Mutations in a minibinder against a Derxia Hpt domain-containing protein

Target, an Hpt domain-containing protein from Derxia (possibly a single domain of it): MLSRDNPPVFDPAALDRLRIPVGAGQVPLVVTTLRLFIETTPKLANDVIRGLRDGDVDTTRLAAHTLKSNSAIVGAEALAALARDIELKARDGKLESAVASRFEKLYAESVAKLVGALADESRKAGIG

Starting design, an 86-residue minibinder: SEEEREEEVEELYENGELPEEPYYRFQRLKEALREARGNPQLRAVVRMRYDQFVDQVEDGTADNEETFAKVEEIINRVEHYVEQNQ

Here is the predicted structure of the unmutated complex.
Amino acid sequence: MLSRDNPPVFDPAALDRLRIPVGAGQVPLVVTTLRLFIETTPKLANDVIRGLRDGDVDTTRLAAHTLKSNSAIVGAEALAALARDIELKARDGKLESAVASRFEKLYAESVAKLVGALADESRKAGIG
Amino acid sequence: SEEEREEEVEELYENGELPEEPYYRFQRLKEALREARGNPQLRAVVRMRYDQFVDQVEDGTADNEETFAKVEEIINRVEHYVEQNQ
């Protein structure tokens, strides 16, 4: 039996916390949340990548902090873990510009899985 | 910081760079964040919309019907939550 020592790129169980009852005619919270993540995080990801490359501690810290929280909510666990590490190192003034390429690849992989999850959740809800 | 972002929006409004309609919605989103504090999942969703809206304010692209409709959707969800938890 193997433990989960490394967070997965996407853990769909996180979405269960977003399947709370909504009012009649309201879009399910899980769909709204996935849409918002996909809409809002490109700017955050760009800020992290440029901040790492440019040595911009404050931009990197703030963007990583937000991305960590948002990623955990949608089950992007590997991205949340990397964002946490980046945030902590930025707090210490210890940016690692070499991480930018790895972060960029993980972000792209994470979004691809979440786009698929959004499509599945939208079909279940009948909203396309 | 959150305080710095709020101060930047207030400054834009005071300088005449932010119209009334997006400023009103900024204030409603701030209230919605406070009202959602008892539900972490809802608060997180409100926070995502708030951050996106503030980005649009700072970019000068917040004053439009599509953006307002997205803000209203989140505010209505919080109002429903508050009504159900009184």
């Amino acid at each position: 039996m193997l433990s989960r020592d490394n967070p997965p790129v996407f853990d769909p169980a996180a979405l269960d916390r977003l399947r709370i009852p909504v009012g009649a005619g309201q879009v399910p919270l899980v769909v709204t949340t996935l849409r918002l993540f996909i809409e809002t995080t490109p700017k955050l990801a760009n800020d992290v990548i440029r901040g790492l490359r440019d040595g911009d501690v404050d931009t990197t810290r703030l963007a990583a902090h937000t991305l960590k929280s948002n990623s955990a909510i949608v089950g992007a666990e590997a991205l949340a873990a990397l964002a946490r590490d980046i945030e902590l190192k930025a707090r210490d003034g210890k940016l690692e510009s070499a991480v930018a390429s790895r972060f960029e690849k993980l972000y792209a992989e994470s979004v691809a899985k979440l786009v698929g999850a959004l499509a599945d959740e939208s079909r279940k809800a009948g909203i396309g | 910081s959150e305080e710095e972002r709020e101060e930047e929006v207030e400054e834009l409004y005071e300088n005449g760079e932010l119209p009334e309609e997006p400023y009103y919605r900024f204030q409603r989103l701030k209230e919605a964040l406070r009202e959602a504090r008892g539900n972490p999942q809802l608060r997180a969703v409100v926070r995502m919309r708030y951050d996106q809206f503030v980005d649009q304010v700072e970019d000068g692209t917040a004053d439009n019907e599509e953006t307002f409709a997205k803000v209203e959707e989140i505010i209505n969800r919080v109002e429903h939550y508050v009504e159900q938890n009184q």

The site on the target was largely helical. It combined nonpolar residues (L18, L29, L36, F37, I73) with polar ones (T32, T33, T40, N70) and charged ones (R17, R35, E39, K43), and it adjoined a loop running from I20 to P28. The binder faced it with helices 3 and 4. All structures and changes in binding described here came from computation, not from measurement.

Each round was compared with the reference, meaning the best design up to that point, which at first was the starting design. Mutations always refer to the binder.

Round 1. Owing to M48N+D55F+K70H, the complex was predicted to weaken greatly. In the reference, M48 on helix 3 lay against the target's L36, N70 and I73, and D55 on the same helix touched the target's K43. K70 on helix 4 formed a salt bridge with the target's E39. The variant could not be placed on the target with confidence, so its contacts were unknown. It put a short polar side chain at a largely nonpolar patch and removed charges that complemented the target, but the cost could not be assigned to any one mutation. The reference was unchanged.

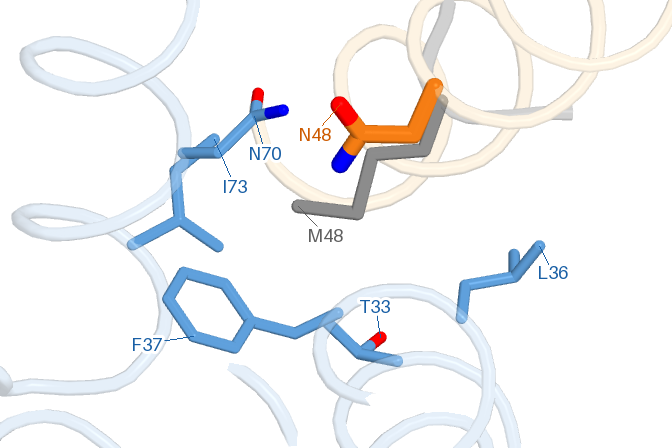
M48N laid onto the reference pose, with the old side chain in gray, the new one in orange and target residues T33, L36, F37, N70 and I73 in blue. Each close-up shows one of several predicted models, with close polar atoms joined by dashes; some don't hold up in repeat predictions, and the text doesn't count them.

Round 2. R49F was likely a setback for binding. R49 on helix 3 had rested on the target's L36 while pairing its charge with the target's E39. F49 kept the L36 contact and reached the target's T32, but could not form the salt bridge. Elsewhere, binder M48, E73 and H80 picked up contacts, while Q41 left the target's L18 and D55 left its K43. A rigid, bulky ring may have shifted how the helix sat. The mutation was discarded.

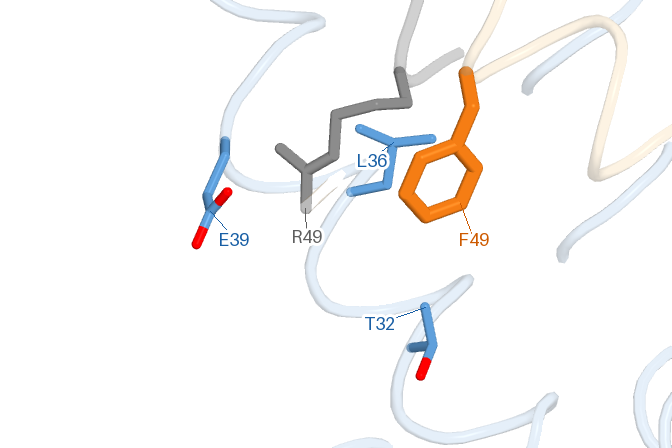
R49F with target residues T32, L36 and E39.

Round 3. The M48L+N76Y+R77L mutations severely compromised predicted affinity for the target. Besides replacing M48, they altered helix 4 where it met the target's loop. N76 had only grazed the target's Q26, and R77 had donated a hydrogen bond to the backbone of the target's V27. Leucine cannot make that bond, and at position 48 it is shorter and more branched than methionine. No reliable binding arrangement emerged, and the separate effects remained unresolved. The set was dropped.

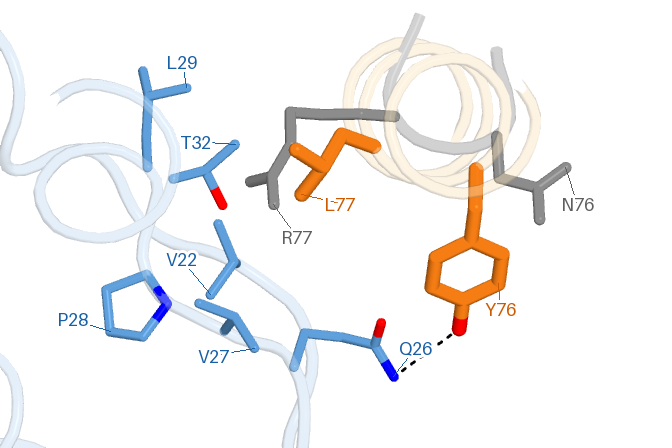
R77L and N76Y with target residues V22, Q26, V27, P28, L29 and T32.

Round 4. With R49M, the modelled complex stayed about as stable as before. M49 still lay against the target's L36, although the salt bridge to its E39 was gone. Binder Q41 gained a contact with the target's I73, and binder E73 a hydrogen bond to its T32. Since phenylalanine had fared worse with the same loss of charge, a long, flexible side chain appeared to matter more here than the salt bridge. With no clear gain, the reference kept R49.

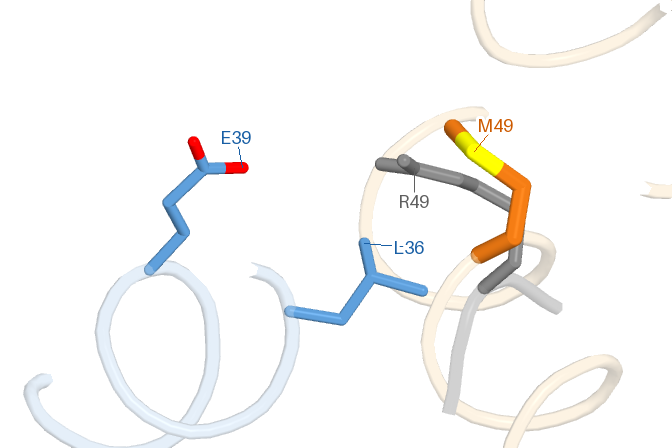
R49M with target residues L36 and E39.

Round 5. H80Y was likely an improvement in binding. H80, near the end of helix 4, had only brushed G23 and Q26 in the target's loop. Y80 settled against P21, V22 and G23 of that loop. Proline and glycine offer surfaces on which an aromatic ring can lie flat, which probably favored the larger tyrosine. Binder L42 also met the target's L29, binder E73 formed a hydrogen bond to its T32, and binder N76 made a backbone hydrogen bond with its Q26. This variant became the reference.

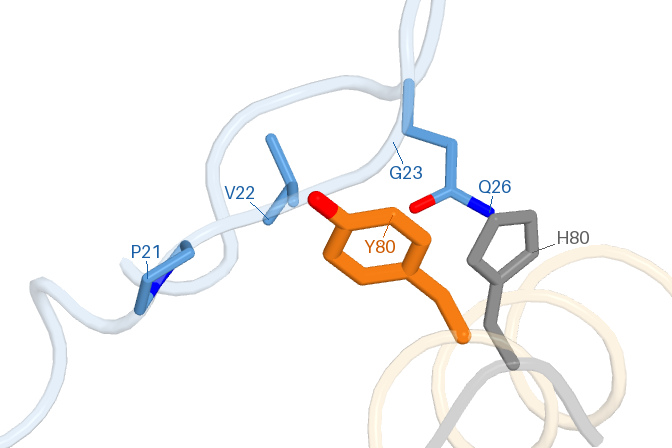
H80Y with target residues P21, V22, G23 and Q26.

Round 6. The M48F mutation sharply reduced predicted affinity for the target. F48 kept the methionine's contacts with the target's L36 and N70 and added one with F37. However, neighboring binder residue R49 came away from L36, and both R49 and K70 of the binder lost their salt bridges to the target's E39. The ring was plausibly the wrong shape for this space and displaced the surrounding interface, so the extra nonpolar contact brought no net benefit. M48 was retained.

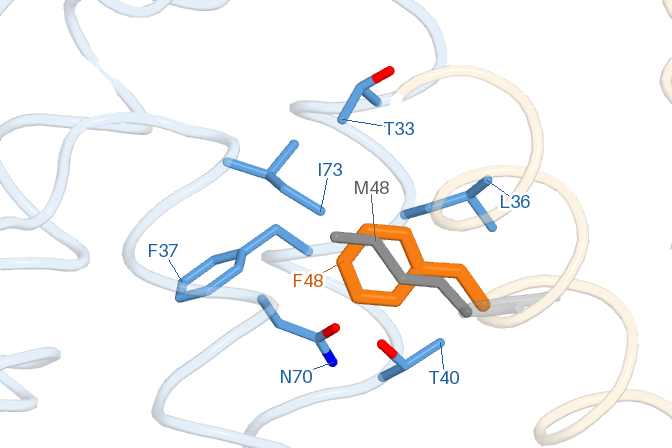
M48F with target residues T33, L36, F37, T40, N70 and I73.

Round 7. Owing to P40E+V45S+Q52K, the complex was predicted to strengthen. All three positions lay on helix 3. V45 had sat against the target's L29 and T33, whereas S45 gave up L29 and added a hydrogen bond to T33, matching one hydroxyl with another. K52 stayed against the target's T40 but lost the hydrogen bond that Q52 had made to the target's E39, although its positive charge may have suited that acidic neighbor. Binder position 40 had no lasting contact as either proline or glutamate, so any effect there was probably indirect, perhaps on the helix itself. Binder Q41 also gained a contact with the target's I73. No single mutation could be credited, and all three entered the reference.

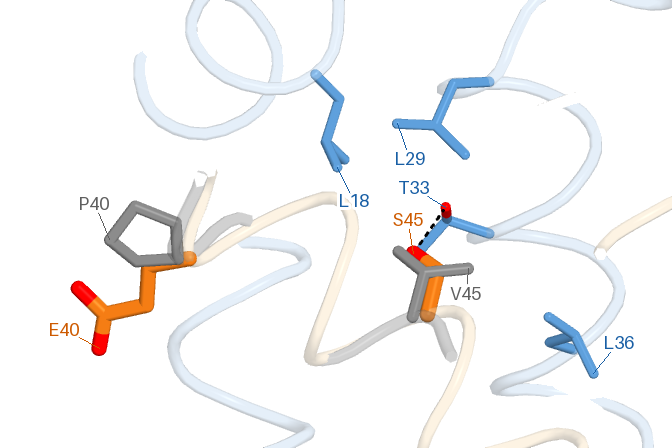
V45S and P40E with target residues L18, L29, T33 and L36.

Round 8. Y81F was likely a wash for binding. Neither aromatic residue at this helix 4 position held a consistent contact with the target, so the tyrosine hydroxyl apparently contributed little to the interface. Binder Q41 lost its contact with the target's I73 at no evident cost. The reference kept Y81.

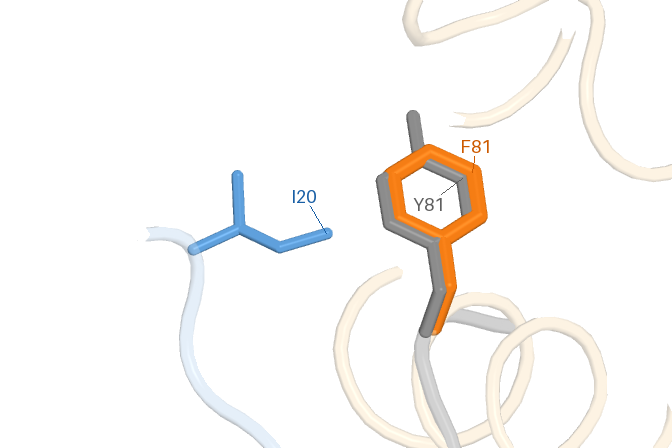
Y81F with target residue I20.

Round 9. The D55E+R77M+Y81L mutations greatly lowered predicted affinity for the target. E55 touched the target's K43 as D55 had, and L81 only skimmed its I20 and P21. The largest change in contacts was at position 77. Arginine had lain along the target's V22, Q26 and V27 and bonded to the V27 backbone, whereas methionine touched only L29. Binder Y80 also lost the target's P21, E73 its hydrogen bond to T32, and Q41 its contact with I73. A looser hold on the loop was a possible cause, but the mutations were not tested separately. None was kept.

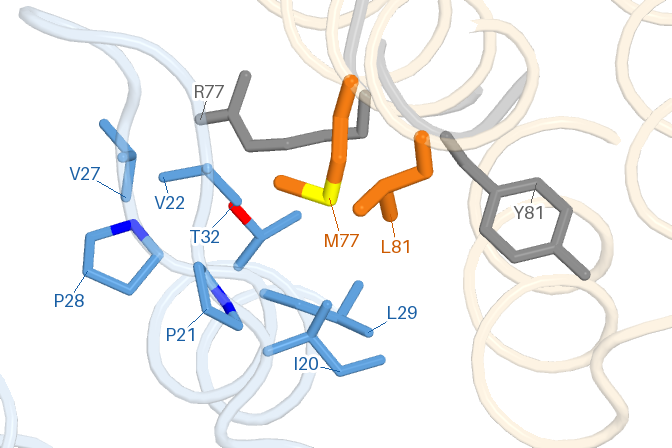
R77M and Y81L with target residues I20, P21, V22, V27, P28, L29 and T32.

Round 10. Owing to M48L+R49F+Y80F, the modelled complex weakened greatly. L48 kept the target's L36 and N70 but exchanged T33 for F37. F49 stayed on L36 without the salt bridge to the target's E39, and F80 covered the same loop residues as tyrosine. Polar contacts were rearranged: binder K52 replaced K70 as a partner of E39, and binder R77 replaced E73 as a partner of the target's T32 while leaving its Q26. R49F had already been unfavorable alone, and M48L had appeared in another poor variant, so helix 3 was the more probable source of the loss. The reference stood.

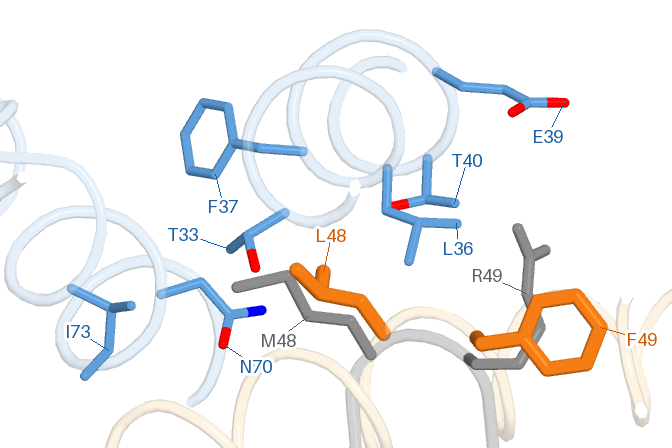
M48L and R49F with target residues T33, L36, F37, E39, T40, N70 and I73.

Round 11. M48K was likely a major setback for binding. M48 had been seated against the target's T33, L36 and N70, and the variant yielded no dependable model of the complex. Lysine resembles methionine in length and flexibility, but burying its charge beside a leucine would be costly. Together with M48F, this suggested that the position required both a nonpolar side chain and a particular shape. The mutation was rejected.

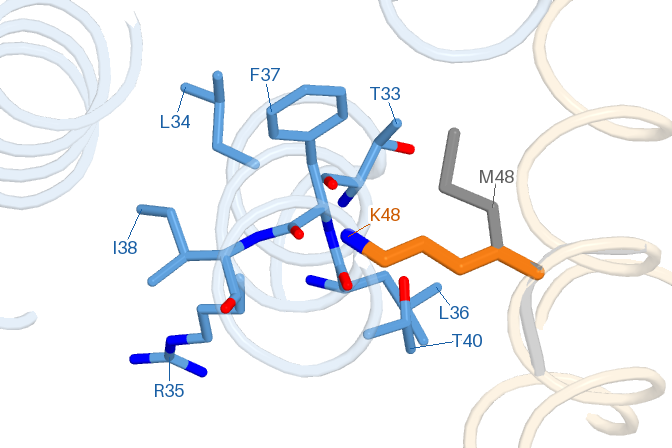
M48K laid onto the reference pose, with target residues including T33, L36, F37 and T40.

Round 12. The Q41R mutation severely compromised predicted affinity for the target. Like the glutamine, R41 on helix 3 contacted the target's R17, L18 and I73, but it brought a positive charge close to that of R17. Repulsion between the arginines was the likely explanation, and a new hydrogen bond from binder R77 to the target's T32 did not compensate. The reference kept the neutral Q41.

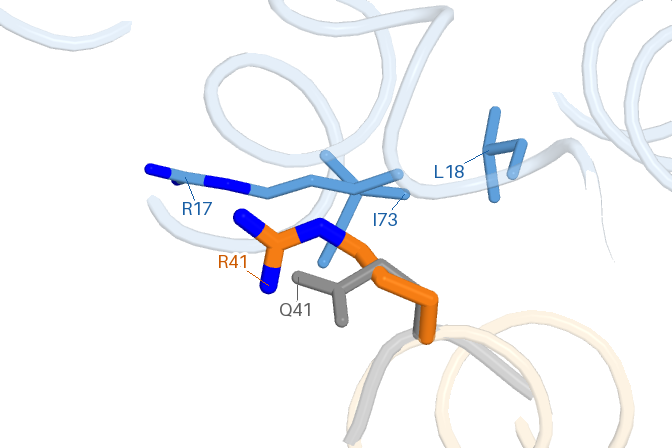
Q41R with target residues R17, L18 and I73.

Round 13. Owing to R77E, the complex was predicted to weaken greatly. E77 touched only the target's L29, abandoning the arginine's contacts with V22, Q26 and V27. Binder E73 also lost its hydrogen bond to the target's T32. A carboxylate cannot donate a hydrogen bond to a backbone carbonyl, and it may have been unfavorable both among nonpolar target residues and one helical turn from the binder's own E73. The mutation was not adopted.

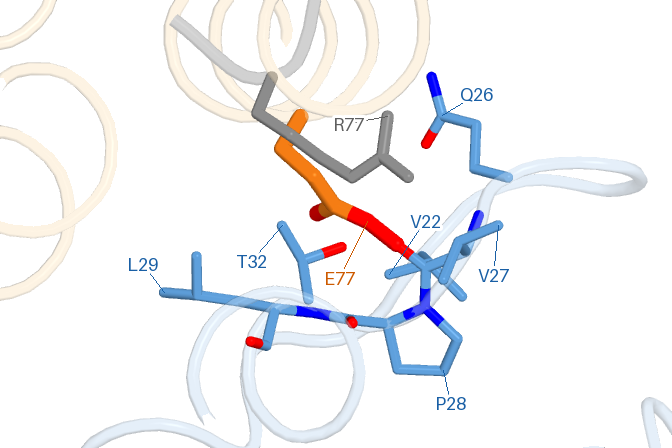
R77E with target residues V22, Q26, V27, P28, L29 and T32.

Round 14. D51T was likely neutral for binding. D51 on helix 3 had made only glancing contact with the target's T66, and T51 made no persistent contact at all. The position seemed too peripheral for its charge to matter. The reference was unchanged.

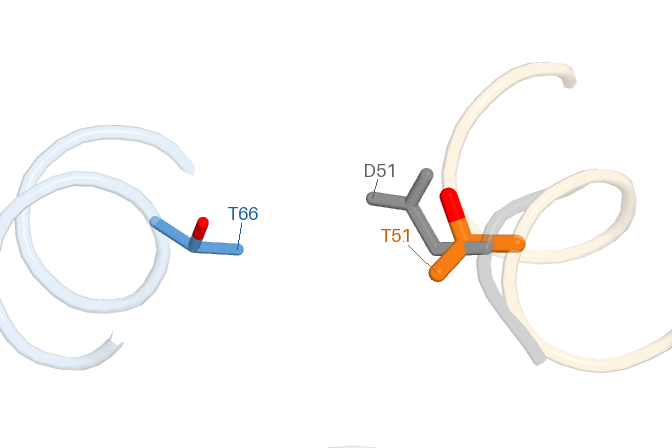
D51T with target residue T66.

Round 15. The R77V mutation largely spared predicted affinity for the target. The short valine kept the contact with the target's V22 but lost Q26 and V27, including the backbone hydrogen bond. Binder D55 left the target's K43, and binder E73 lost its bond to T32. The contacts did not explain why these losses were tolerated. The result did suggest that R77E had suffered from its negative charge more than from the missing bonds, which valine also lacked. R77 remained in the reference.

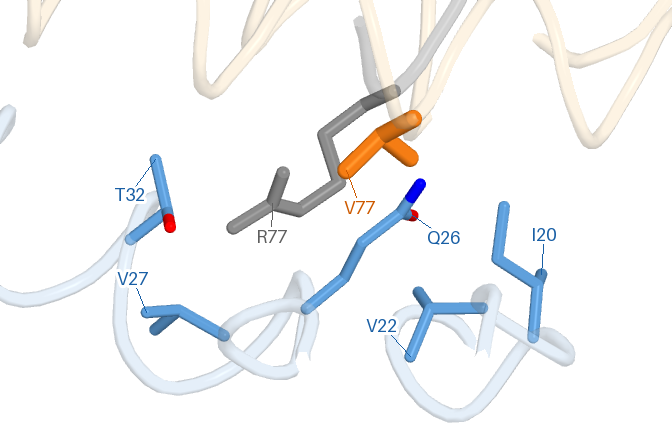
R77V with target residues I20, V22, Q26, V27 and T32.

Round 16. Owing to R77Q, the modelled complex strengthened. Q77 gave up the arginine's contacts with the target's V22 and Q26 but preserved the hydrogen bond to the V27 backbone. It also lay against the target's L29 and formed a hydrogen bond to T32. Binder E73 gained close contact with T32, while binder D55 left the target's K43. A neutral amide can both donate and accept hydrogen bonds, which probably let it link the target's loop and helix without the charge penalty inferred for glutamate. This variant became the reference.

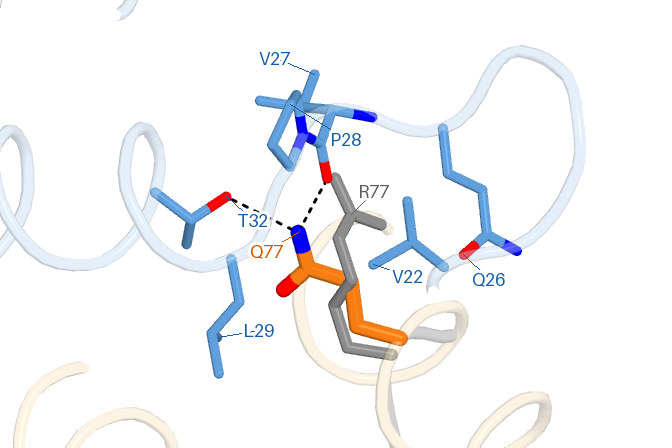
R77Q with target residues V22, Q26, V27, P28, L29 and T32.

The best design overall carried P40E+V45S+Q52K+R77Q+H80Y. It was predicted to bind far better than the starting design, and its interface was modelled with confidence.

Final design: SEEEREEEVEELYENGELPEEPYYRFQRLKEALREARGNEQLRASVRMRYDKFVDQVEDGTADNEETFAKVEEIINQVEYYVEQNQ

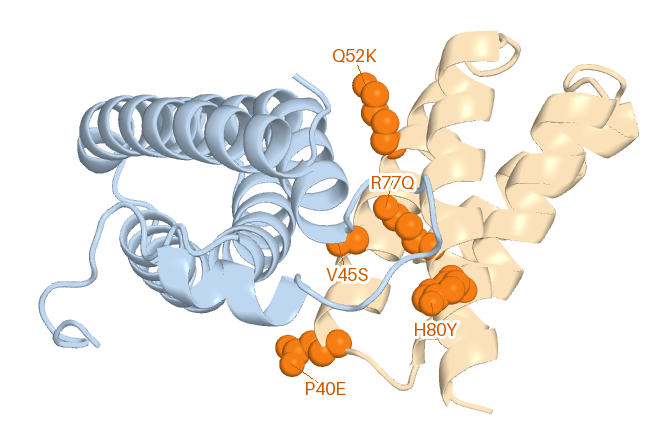
The whole final complex, with the target in pale blue, the binder in pale orange and the side chains that differ from the start as orange spheres.

On binder helix 3, the predictions favored methionine at position 48, against the target's L36, N70 and I73. Phenylalanine and lysine each fared far worse there, as did the combinations containing leucine or asparagine. Position 49 suited a long, flexible side chain over the target's L36, either arginine or methionine, and its salt bridge to E39 appeared dispensable. Position 41 favored neutral glutamine over arginine beside the target's R17. S45, bonded to the target's T33, and K52, against its E39 and T40, were favored as part of a set with binder E40. Binder L42 and A44 added nonpolar contacts and K70 paired with the target's E39, but none was tested alone.

On helix 4, the predictions favored tyrosine over histidine at position 80, lying on the target's P21, V22 and G23. At position 77 they favored glutamine, which bonded to the target's V27 backbone and to T32, a partner it shared with binder E73. Arginine and valine were tolerated there, and the peripheral mutations D51T and Y81F made little difference. The changes to avoid, by these predictions, were an aromatic ring at binder position 48 or 49, a positive charge at 41 or 48, and a negative charge at 77.